# Fitting a nanobody to a helical face of integrase

The site on this integrase poses a problem of shape and solvation. Much of it is a helical face where small alanines lie among larger aliphatic and aromatic side chains. A binder must cover that uneven, greasy surface without crowding it, while satisfying the polar groups it buries.

Target sequence: MSAPSFSPAMLQLFLYARCVAAHARTPRLKFQTAAEREKTRLRKLACVTVNQMHSAWMGRLPTPEPRARLWAVLGHFPSDFGVVLTHGGQEHG

Starting nanobody: QVQLQESGGGLVQAGGSLRLSCAASGYTSSIIVTGWYRQAPGKEREFVAAIASSGSARYADSVKGRFTISRDNAKNTVYLQMNSLKPEDTAVYYCAAVRLRRRLTVYWGQGTQVTVSS

This is the structural model for those sequences.
């Protein structure tokens, strides 16, 4: 199986998943509120513009450098979270 | 480990409908997001729709109003209802699931072909 590693679609999937995870830690907030807080946090860490973050959220960030910065920030998510690309049946410790 | 099996693809005339299914098996209790992505020949894989474990759903602008994502938790299956299909929707459709334990892990299905004839 080939998995896209740095594609805009994959970045969107991970951004969305991070917002879902953030909301799970703050269940009293509505999802949109928790998602906006997490997107703002990630945007500032990655030093990307509001428009670049919006493009990433839509799966359409064409510019390689801000895309790479967002990927780097997603790979450094604190605690038990990490960014791992796997194929079915394979585990990486 | 999570296995995803897509089904429901096929050939349909423009204006028609299809329903795709993504059945998950294995360690499914920690899946937090399931989504559909598609890839046309010569293009990058693009987002179509996703649904969170909470039931919240997102759609690409190009499919809003025509496609609906839903989940049957008892069957561990996510559906994509595709109405008013256009030739531009022709692609291989992939199911993706994100599992959260210590890390986010992404699993992909093998894809199902959707072909919309004009």
């Amino acid at each position: 199986m080939s998995a896209p590693s740095f594609s805009p679609a994959m970045l969107q999937l991970f951004l969305y998943a991070r917002c879902v995870a953030a909301h799970a830690r703050t269940p009293r907030l509505k999802f949109q509120t928790a998602a906006e807080r997490e997107k703002t946090r990630l945007r500032k860490l990655a030093c990307v513009t509001v428009n670049q973050m919006h493009s990433a959220w839509m799966g359409r960030l064409p510019t390689p450098e801000p895309r790479a910065r967002l990927w780097a920030v997603l790979g450094h998510f604190p605690s038990d979270f990490g960014v791992v690309l796997t194929h079915g049946g394979q585990e990486h410790g | 480990q999570v296995q995803l099996q897509e089904s429901g693809g096929g050939l349909v005339q423009a204006g028609g409908s299809l329903r795709l299914s993504c059945a998950a098996s294995g360690y499914t209790s920690s899946i937090i997001v399931t989504g559909w992505y598609r890839q046309a020949p010569g293009k990058e894989r693009e987002f179509v729709a996703a649904i969170a474990s909470s039931g919240s759903a997102r759609y690409a602008d190009s499919v809003k109003g025509r496609f609906t994502i839903s989940r049957d938790n008892a069957k561990n299956t996510v559906y994509l209802q595709m109405n008013s299909l256009k030739p531009e929707d022709t692609a291989v459709y992939y199911c993706a699931a994100v599992r959260l334990r210590r890390r986010l892990t992404v699993y992909w299905g093998q894809g199902t072909q959707v072909t919309v004839s004009s």

Every structure and binding verdict here comes from prediction rather than experiment. Residues are numbered sequentially along each chain, not by an antibody convention.

At the start, the binder's CDR1 residues I32 and V33 cover target A17 and V20, and CDR2 surrounds target Y16. CDR3 lies against target M10, L13, F14 and A17, while framework Y37 hydrogen-bonds to target Q12. Each candidate applies its swaps to the incumbent, the best design so far.

## S56N+A57P+V98I

The binder bearing S56N+A57P+V98I is predicted to engage the target about as tightly as the incumbent. In CDR2, N56 keeps the backbone hydrogen bond to target Y16 and reaches F31, while position 57 stays marginal. In CDR3, the longer I98 adds target F14. The pose shifts, however, and I32 leaves target V20 and V106 leaves L13, perhaps cancelling those gains. The starting design stays.

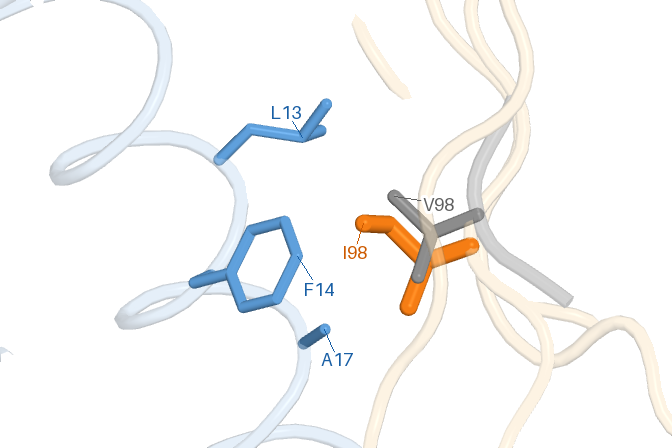
V98I beside target L13, F14 and A17, with the old side chain gray, the new one orange and the target's residues blue. Throughout, dashed lines are the polar contacts of just the one model drawn; the text counts only contacts that most of the models share.

## I32F+S56R

The I32F+S56R variant is expected to bind worse. I32 had rested on target A17 and V20, and S56 had bonded to Y16, but now no reliable pose emerges. Either larger side chain might crowd the helix, and neither is kept.

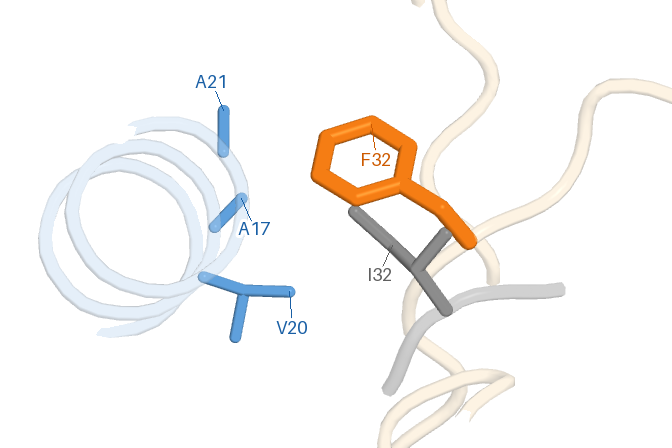
I32F with target A17, V20 and A21.

## R101V+R103H+Y107W

Carrying R101V+R103H+Y107W, the binder is probably no stronger or weaker in the model. Among these CDR3 residues, H103 trades target G82 for a hydrogen bond to the V84 backbone, W107 meets E91, and V101 only grazes F81. I32 loses target V20 as the pose moves. The new peripheral contacts bring no net benefit, so the incumbent remains.

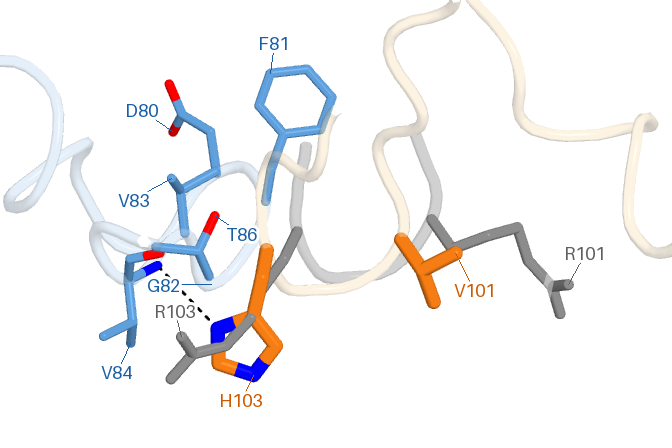
R103H and R101V near target D80 through V84 and T86.

## A52W+T105H+V106L

A52W+T105H+V106L is a large predicted loss for binding, and no dependable complex forms. A52 had sat against target Y16 and V20, V106 against M10, L13 and F14, and T105 at the fringe. Added bulk at the two packed positions is a plausible cause. The set is dropped.

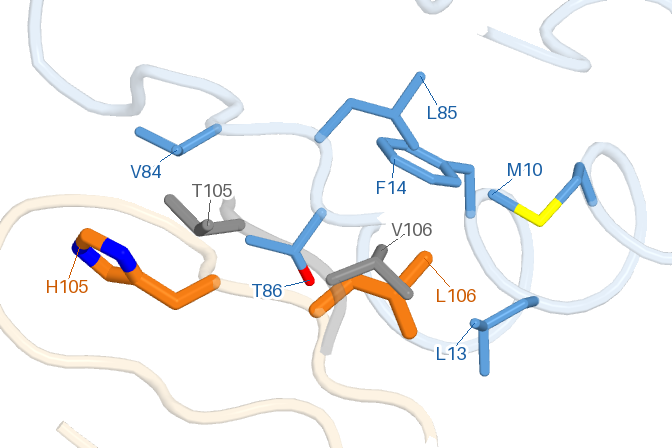
V106L and T105H near target M10, L13, F14 and V84.

## A50E+V98W

With A50E+V98W, the modelled binder holds the target far less tightly, and its placement is uncertain. Glutamate puts a charge where CDR2's A50 touched target Y16, and tryptophan puts a broad ring where V98 met L13 and A17. Either could be costly, and both are discarded.

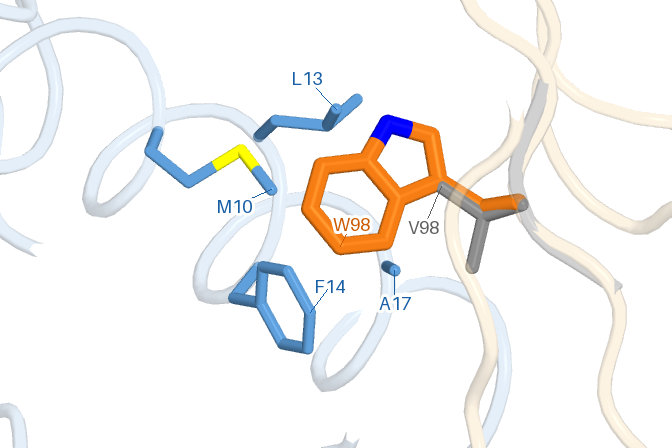
V98W, laid onto the earlier design's pose, with target M10, L13, F14 and A17.

## L104Q+Y107H

The L104Q+Y107H variant is computed to bind about the same. Q104 retains leucine's contacts with target F14 and A17 and hydrogen-bonds to the backbone of F14 and R18; its own backbone bonds to H76. H107 has no steady partner, and a shifted pose separates I32 from target V20 and V106 from L13. The new bonds may merely repay the cost of desolvating an amide. The incumbent stands.

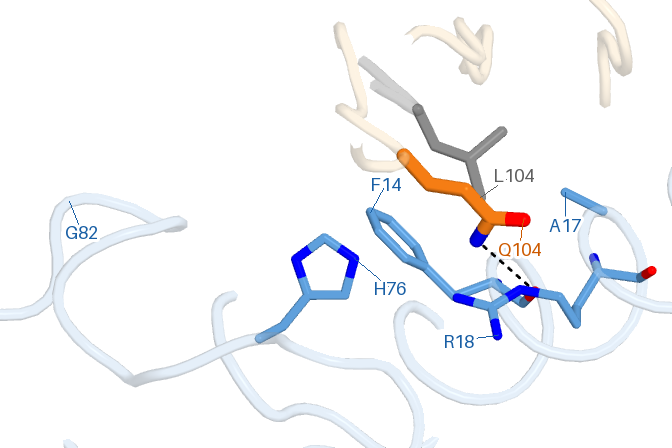
L104Q among target F14, A17, R18 and H76.

## R58K+T105I

Carrying R58K+T105I, the binder is predicted to be stronger. In CDR2, K58 does what arginine did, lying against target Y16 and W57 and hydrogen-bonding to the W57 backbone. In CDR3, I105 only brushes target G82 and V84. These nearly unchanged contacts do not explain the gain. The pair becomes part of the incumbent.

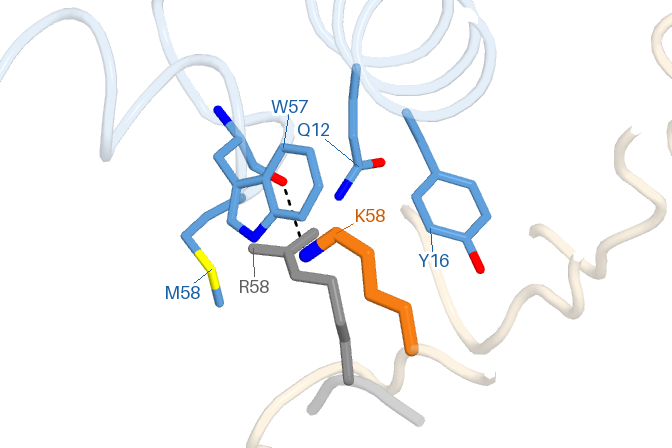
R58K with target Q12, Y16, W57 and M58.

## V33L+L100T+R103H

V33L+L100T+R103H is an expected loss for binding. L33 keeps target Y16 and A17 but gives up V20, T100 loses a faint touch on A21, and H103 finds S79. Elsewhere W108 gains target L13, but I32 loses A17 and L104 loses F14. Thinner coverage of the helix probably matters most, and the candidate is set aside.

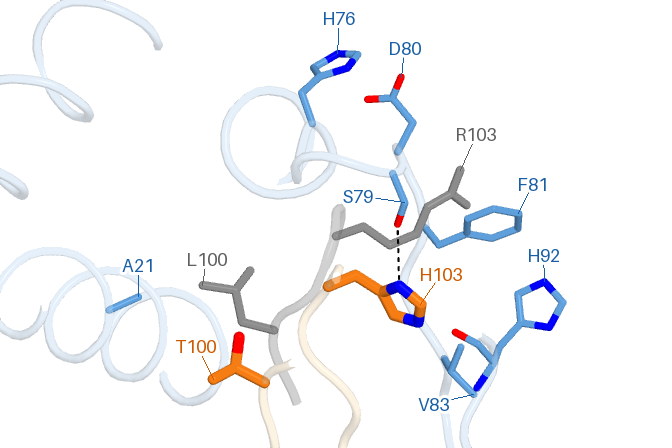
R103H and L100T near target A21, H76, S79, D80 and F81.

## S56N+V98I+V106A

The binder bearing S56N+V98I+V106A is predicted to engage the target more tightly. N56 adds a side-chain hydrogen bond to target Y16, and I98 extends from L13 and A17 to F14. A106 keeps only target F14, surrendering M10, L13 and a backbone bond to V84, while framework W108 gains L13.

Shrinking position 106 may let its neighbors settle closer. S56N and V98I appeared earlier without a net gain, but with a different companion and background, so no single swap earns the credit. All three carry forward.

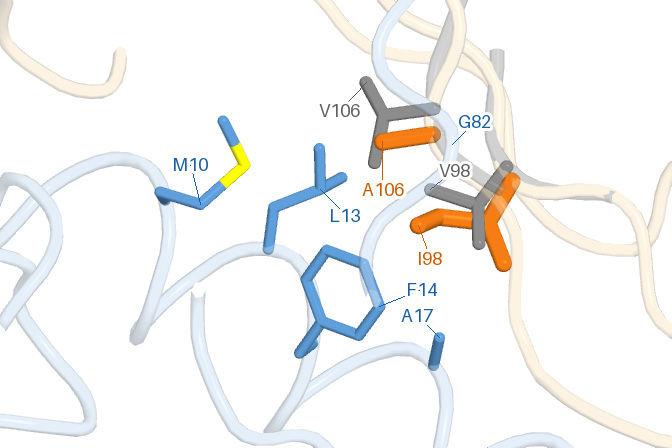
V106A and V98I against target M10, L13, F14 and A17.

## A57T+A106G

For A57T+A106G, modelled binding is about the same. T57 remains marginal, and G106 barely reaches target F14, which alanine had packed against. The pose shifts, with W108 losing target L13 and Y37 gaining a bond to the A9 backbone. Position 106 seems to need little side chain, but the incumbent is retained.

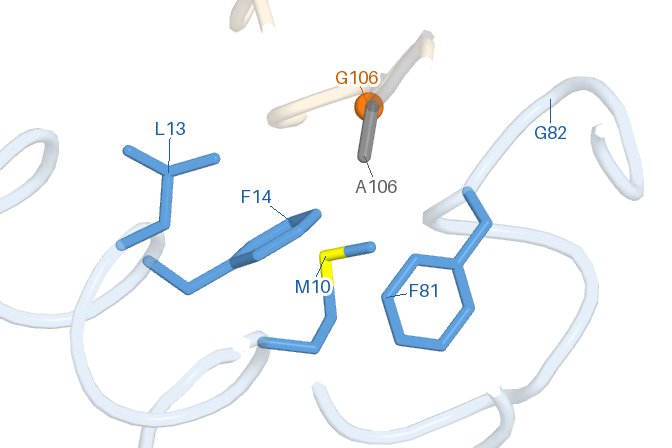
A106G near target M10, L13 and F14.

## N56S+L104P

Carrying N56S+L104P, the binder is probably weaker, by prediction. S56 keeps the backbone bond to target Y16 but loses the side-chain bond and the F31 contact. P104 holds target F14 but not H76, and may constrain CDR3. Both swaps remove contacts, so either could be responsible; neither is adopted.

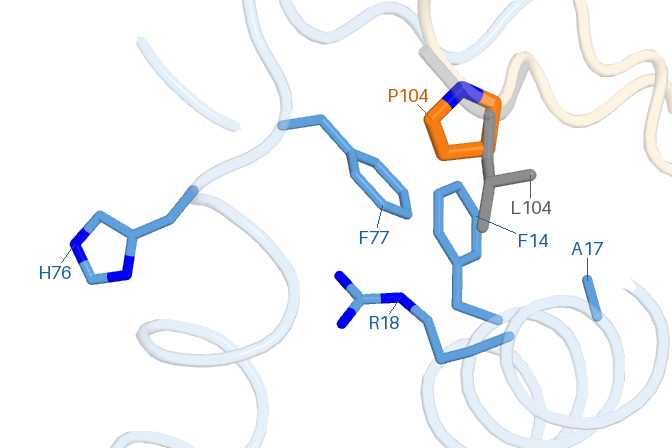
L104P with target F14, A17, R18 and H76.

## V33P+L104M

V33P+L104M is a severe computed loss, leaving no trustworthy pose. V33 had spanned target Y16, A17 and V20, and L104 had met F14 and H76. Proline may distort CDR1, although the flexible methionine cannot be cleared of blame. The incumbent holds.

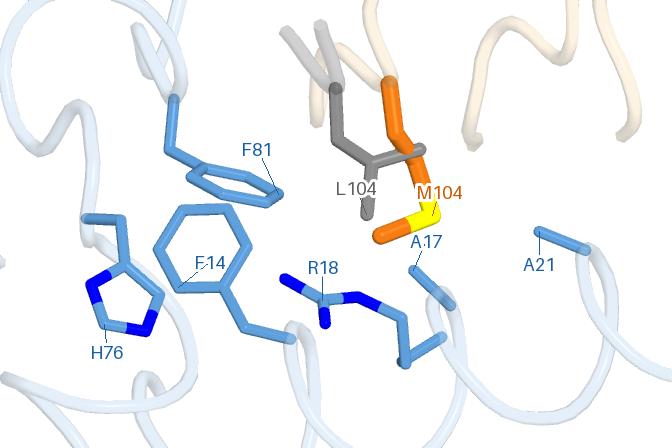
L104M near target F14, A17, R18 and H76.

## A50F+R99I+Y107K

The binder bearing A50F+R99I+Y107K is expected to engage the target less tightly. F50 reaches beyond target Y16 to Q12 and L13, yet the pose shifts and W108 loses L13. I99 and K107 lose their predecessors' slight touches on target E91 and V84. More contact at position 50 does not secure a better fit here, and the set is rejected.

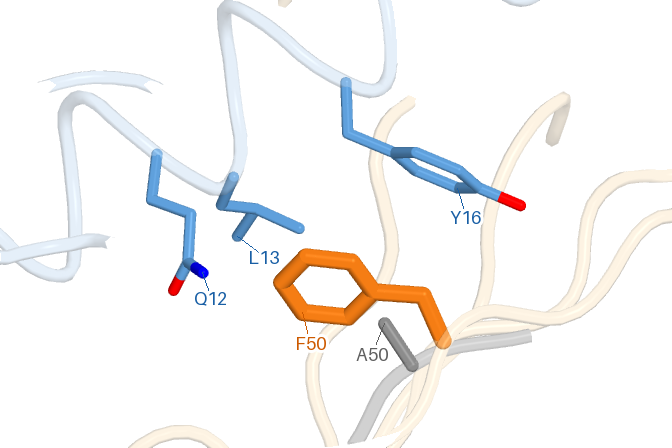
A50F against target Q12, L13 and Y16.

## A52M+A57W

The prediction for A52M+A57W is weaker binding. M52 touches target Y16 and F31 as well as V20, while W57 finds no steady partner. In the shifted pose, N56 loses its hydrogen bonds to target Y16 and V33 loses V20. Methionine may be wedging the loops off the helix. Neither swap is kept.

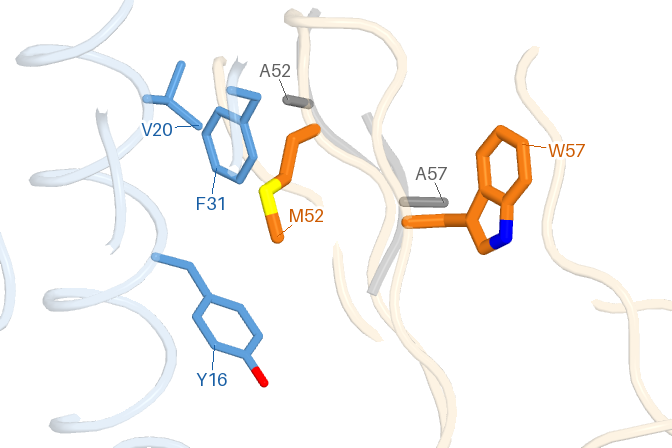
A52M and A57W near target Y16, V20 and F31.

## I32N+R103G+L104Q

Carrying I32N+R103G+L104Q, the modelled binder is weaker. N32 exchanges packing on target A17 and V20 for a hydrogen bond to the A17 backbone. Positions 103 and 104 both release target H76, and W108 loses L13. The polar bond apparently cannot replace so much packing, and the incumbent stays.

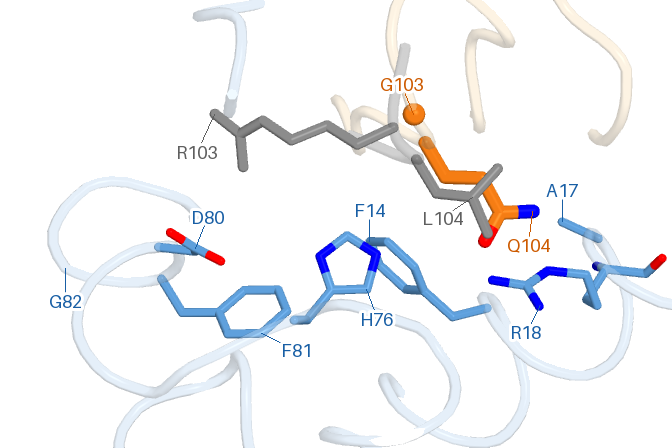
L104Q and R103G near target F14, R18, H76 and D80.

## I32W+R99Y+L104Q

I32W+R99Y+L104Q is a large predicted loss. W32 moves from target A17 toward A24 while keeping V20, and Y99 skims V83. Q104 bonds to the target's F14 backbone and trades H76 for V83. Despite new contacts elsewhere, Y37 loses its bond to target Q12 and W108 loses L13. Since L104Q appeared in a neutral candidate on an earlier background, suspicion leans toward its companions. All are dropped.

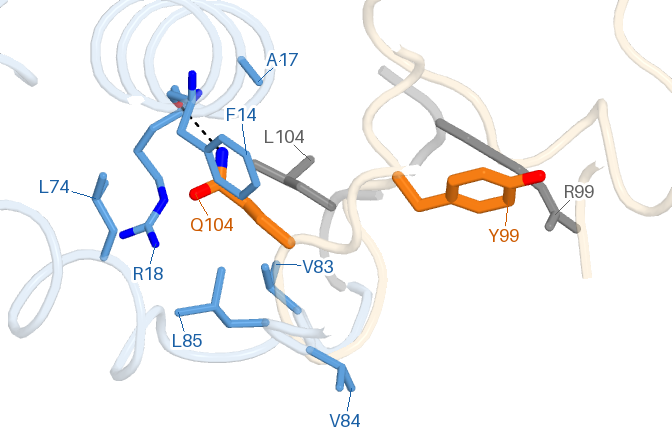
L104Q and R99Y near target F14, R18 and V83.

## K58D+I98V+A106L

With K58D+I98V+A106L, the binder is computed to engage the target far less tightly, with no well-defined pose. Aspartate reverses the charge and shortens the chain that lay along target Y16 and W57. Valine shortens I98, which reached target F14, and leucine enlarges position 106, as in an earlier heavy loss. The causes cannot be separated, and the incumbent is unchanged.

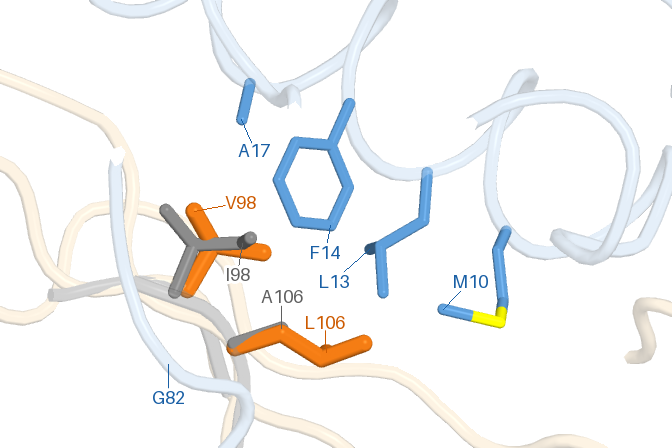
A106L and I98V with target M10, L13, F14 and A17.

## R99L+Y107K

The R99L+Y107K variant is predicted to bind worse. The old side chains only grazed target E91 and V84, and the new ones make no steady contact. Yet the pose moves, parting I32 from target V20 and breaking Y37's bond to Q12. These positions may help shape CDR3, so their effect could be indirect. The pair is not kept.

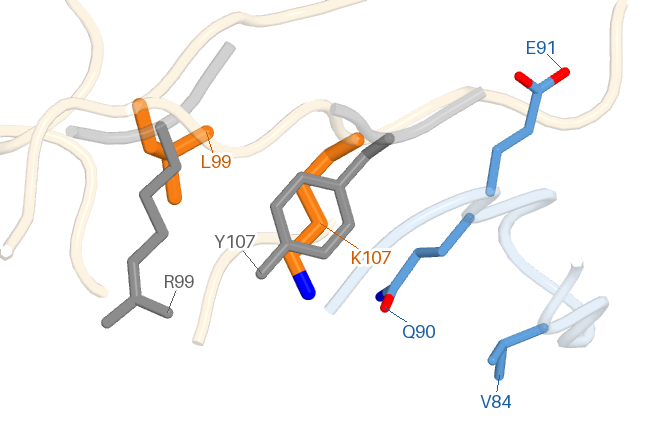
Y107K and R99L near target V84, Q90 and E91.

## The resulting design

The best design carries S56N+R58K+V98I+T105I+V106A. It is predicted to bind far better than the start, with moderate confidence in the modelled interface.

Final sequence: QVQLQESGGGLVQAGGSLRLSCAASGYTSSIIVTGWYRQAPGKEREFVAAIASSGNAKYADSVKGRFTISRDNAKNTVYLQMNSLKPEDTAVYYCAAIRLRRRLIAYWGQGTQVTVSS

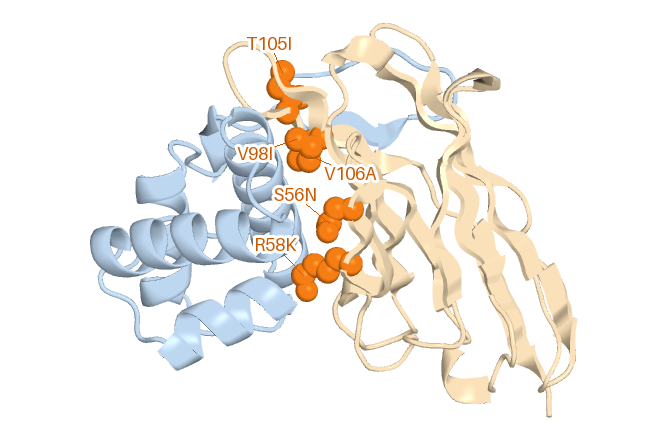
The whole final complex, with the target pale blue, the binder pale orange and side chains that differ from the start as orange spheres.

## What this target wants

The predictions favor close, moderately sized hydrophobic cover of the target helix. The binder's I32 and V33 cover target A17 and V20, I98 spans L13, F14 and A17, and L104 meets F14 and H76. Framework Y37, F47 and W108 hold the end bearing target A9, M10, Q12 and L13.

Around target Y16, the favored arrangement is alanine at binder positions 50 and 52, a hydrogen-bonding asparagine at 56, and a long, basic side chain at 58 that also reaches target W57. Binder position 106 appears best kept small.

The predictions discourage bulk at binder positions 32, 50, 52 and 106, tryptophan at 98, acids at 50 and 58, proline at 33 and 104, and replacing R99. Because these swaps all came in groups, each warning is an inference. Across the series, preserving the fit along the helix appears to count for more than adding contacts at its edge.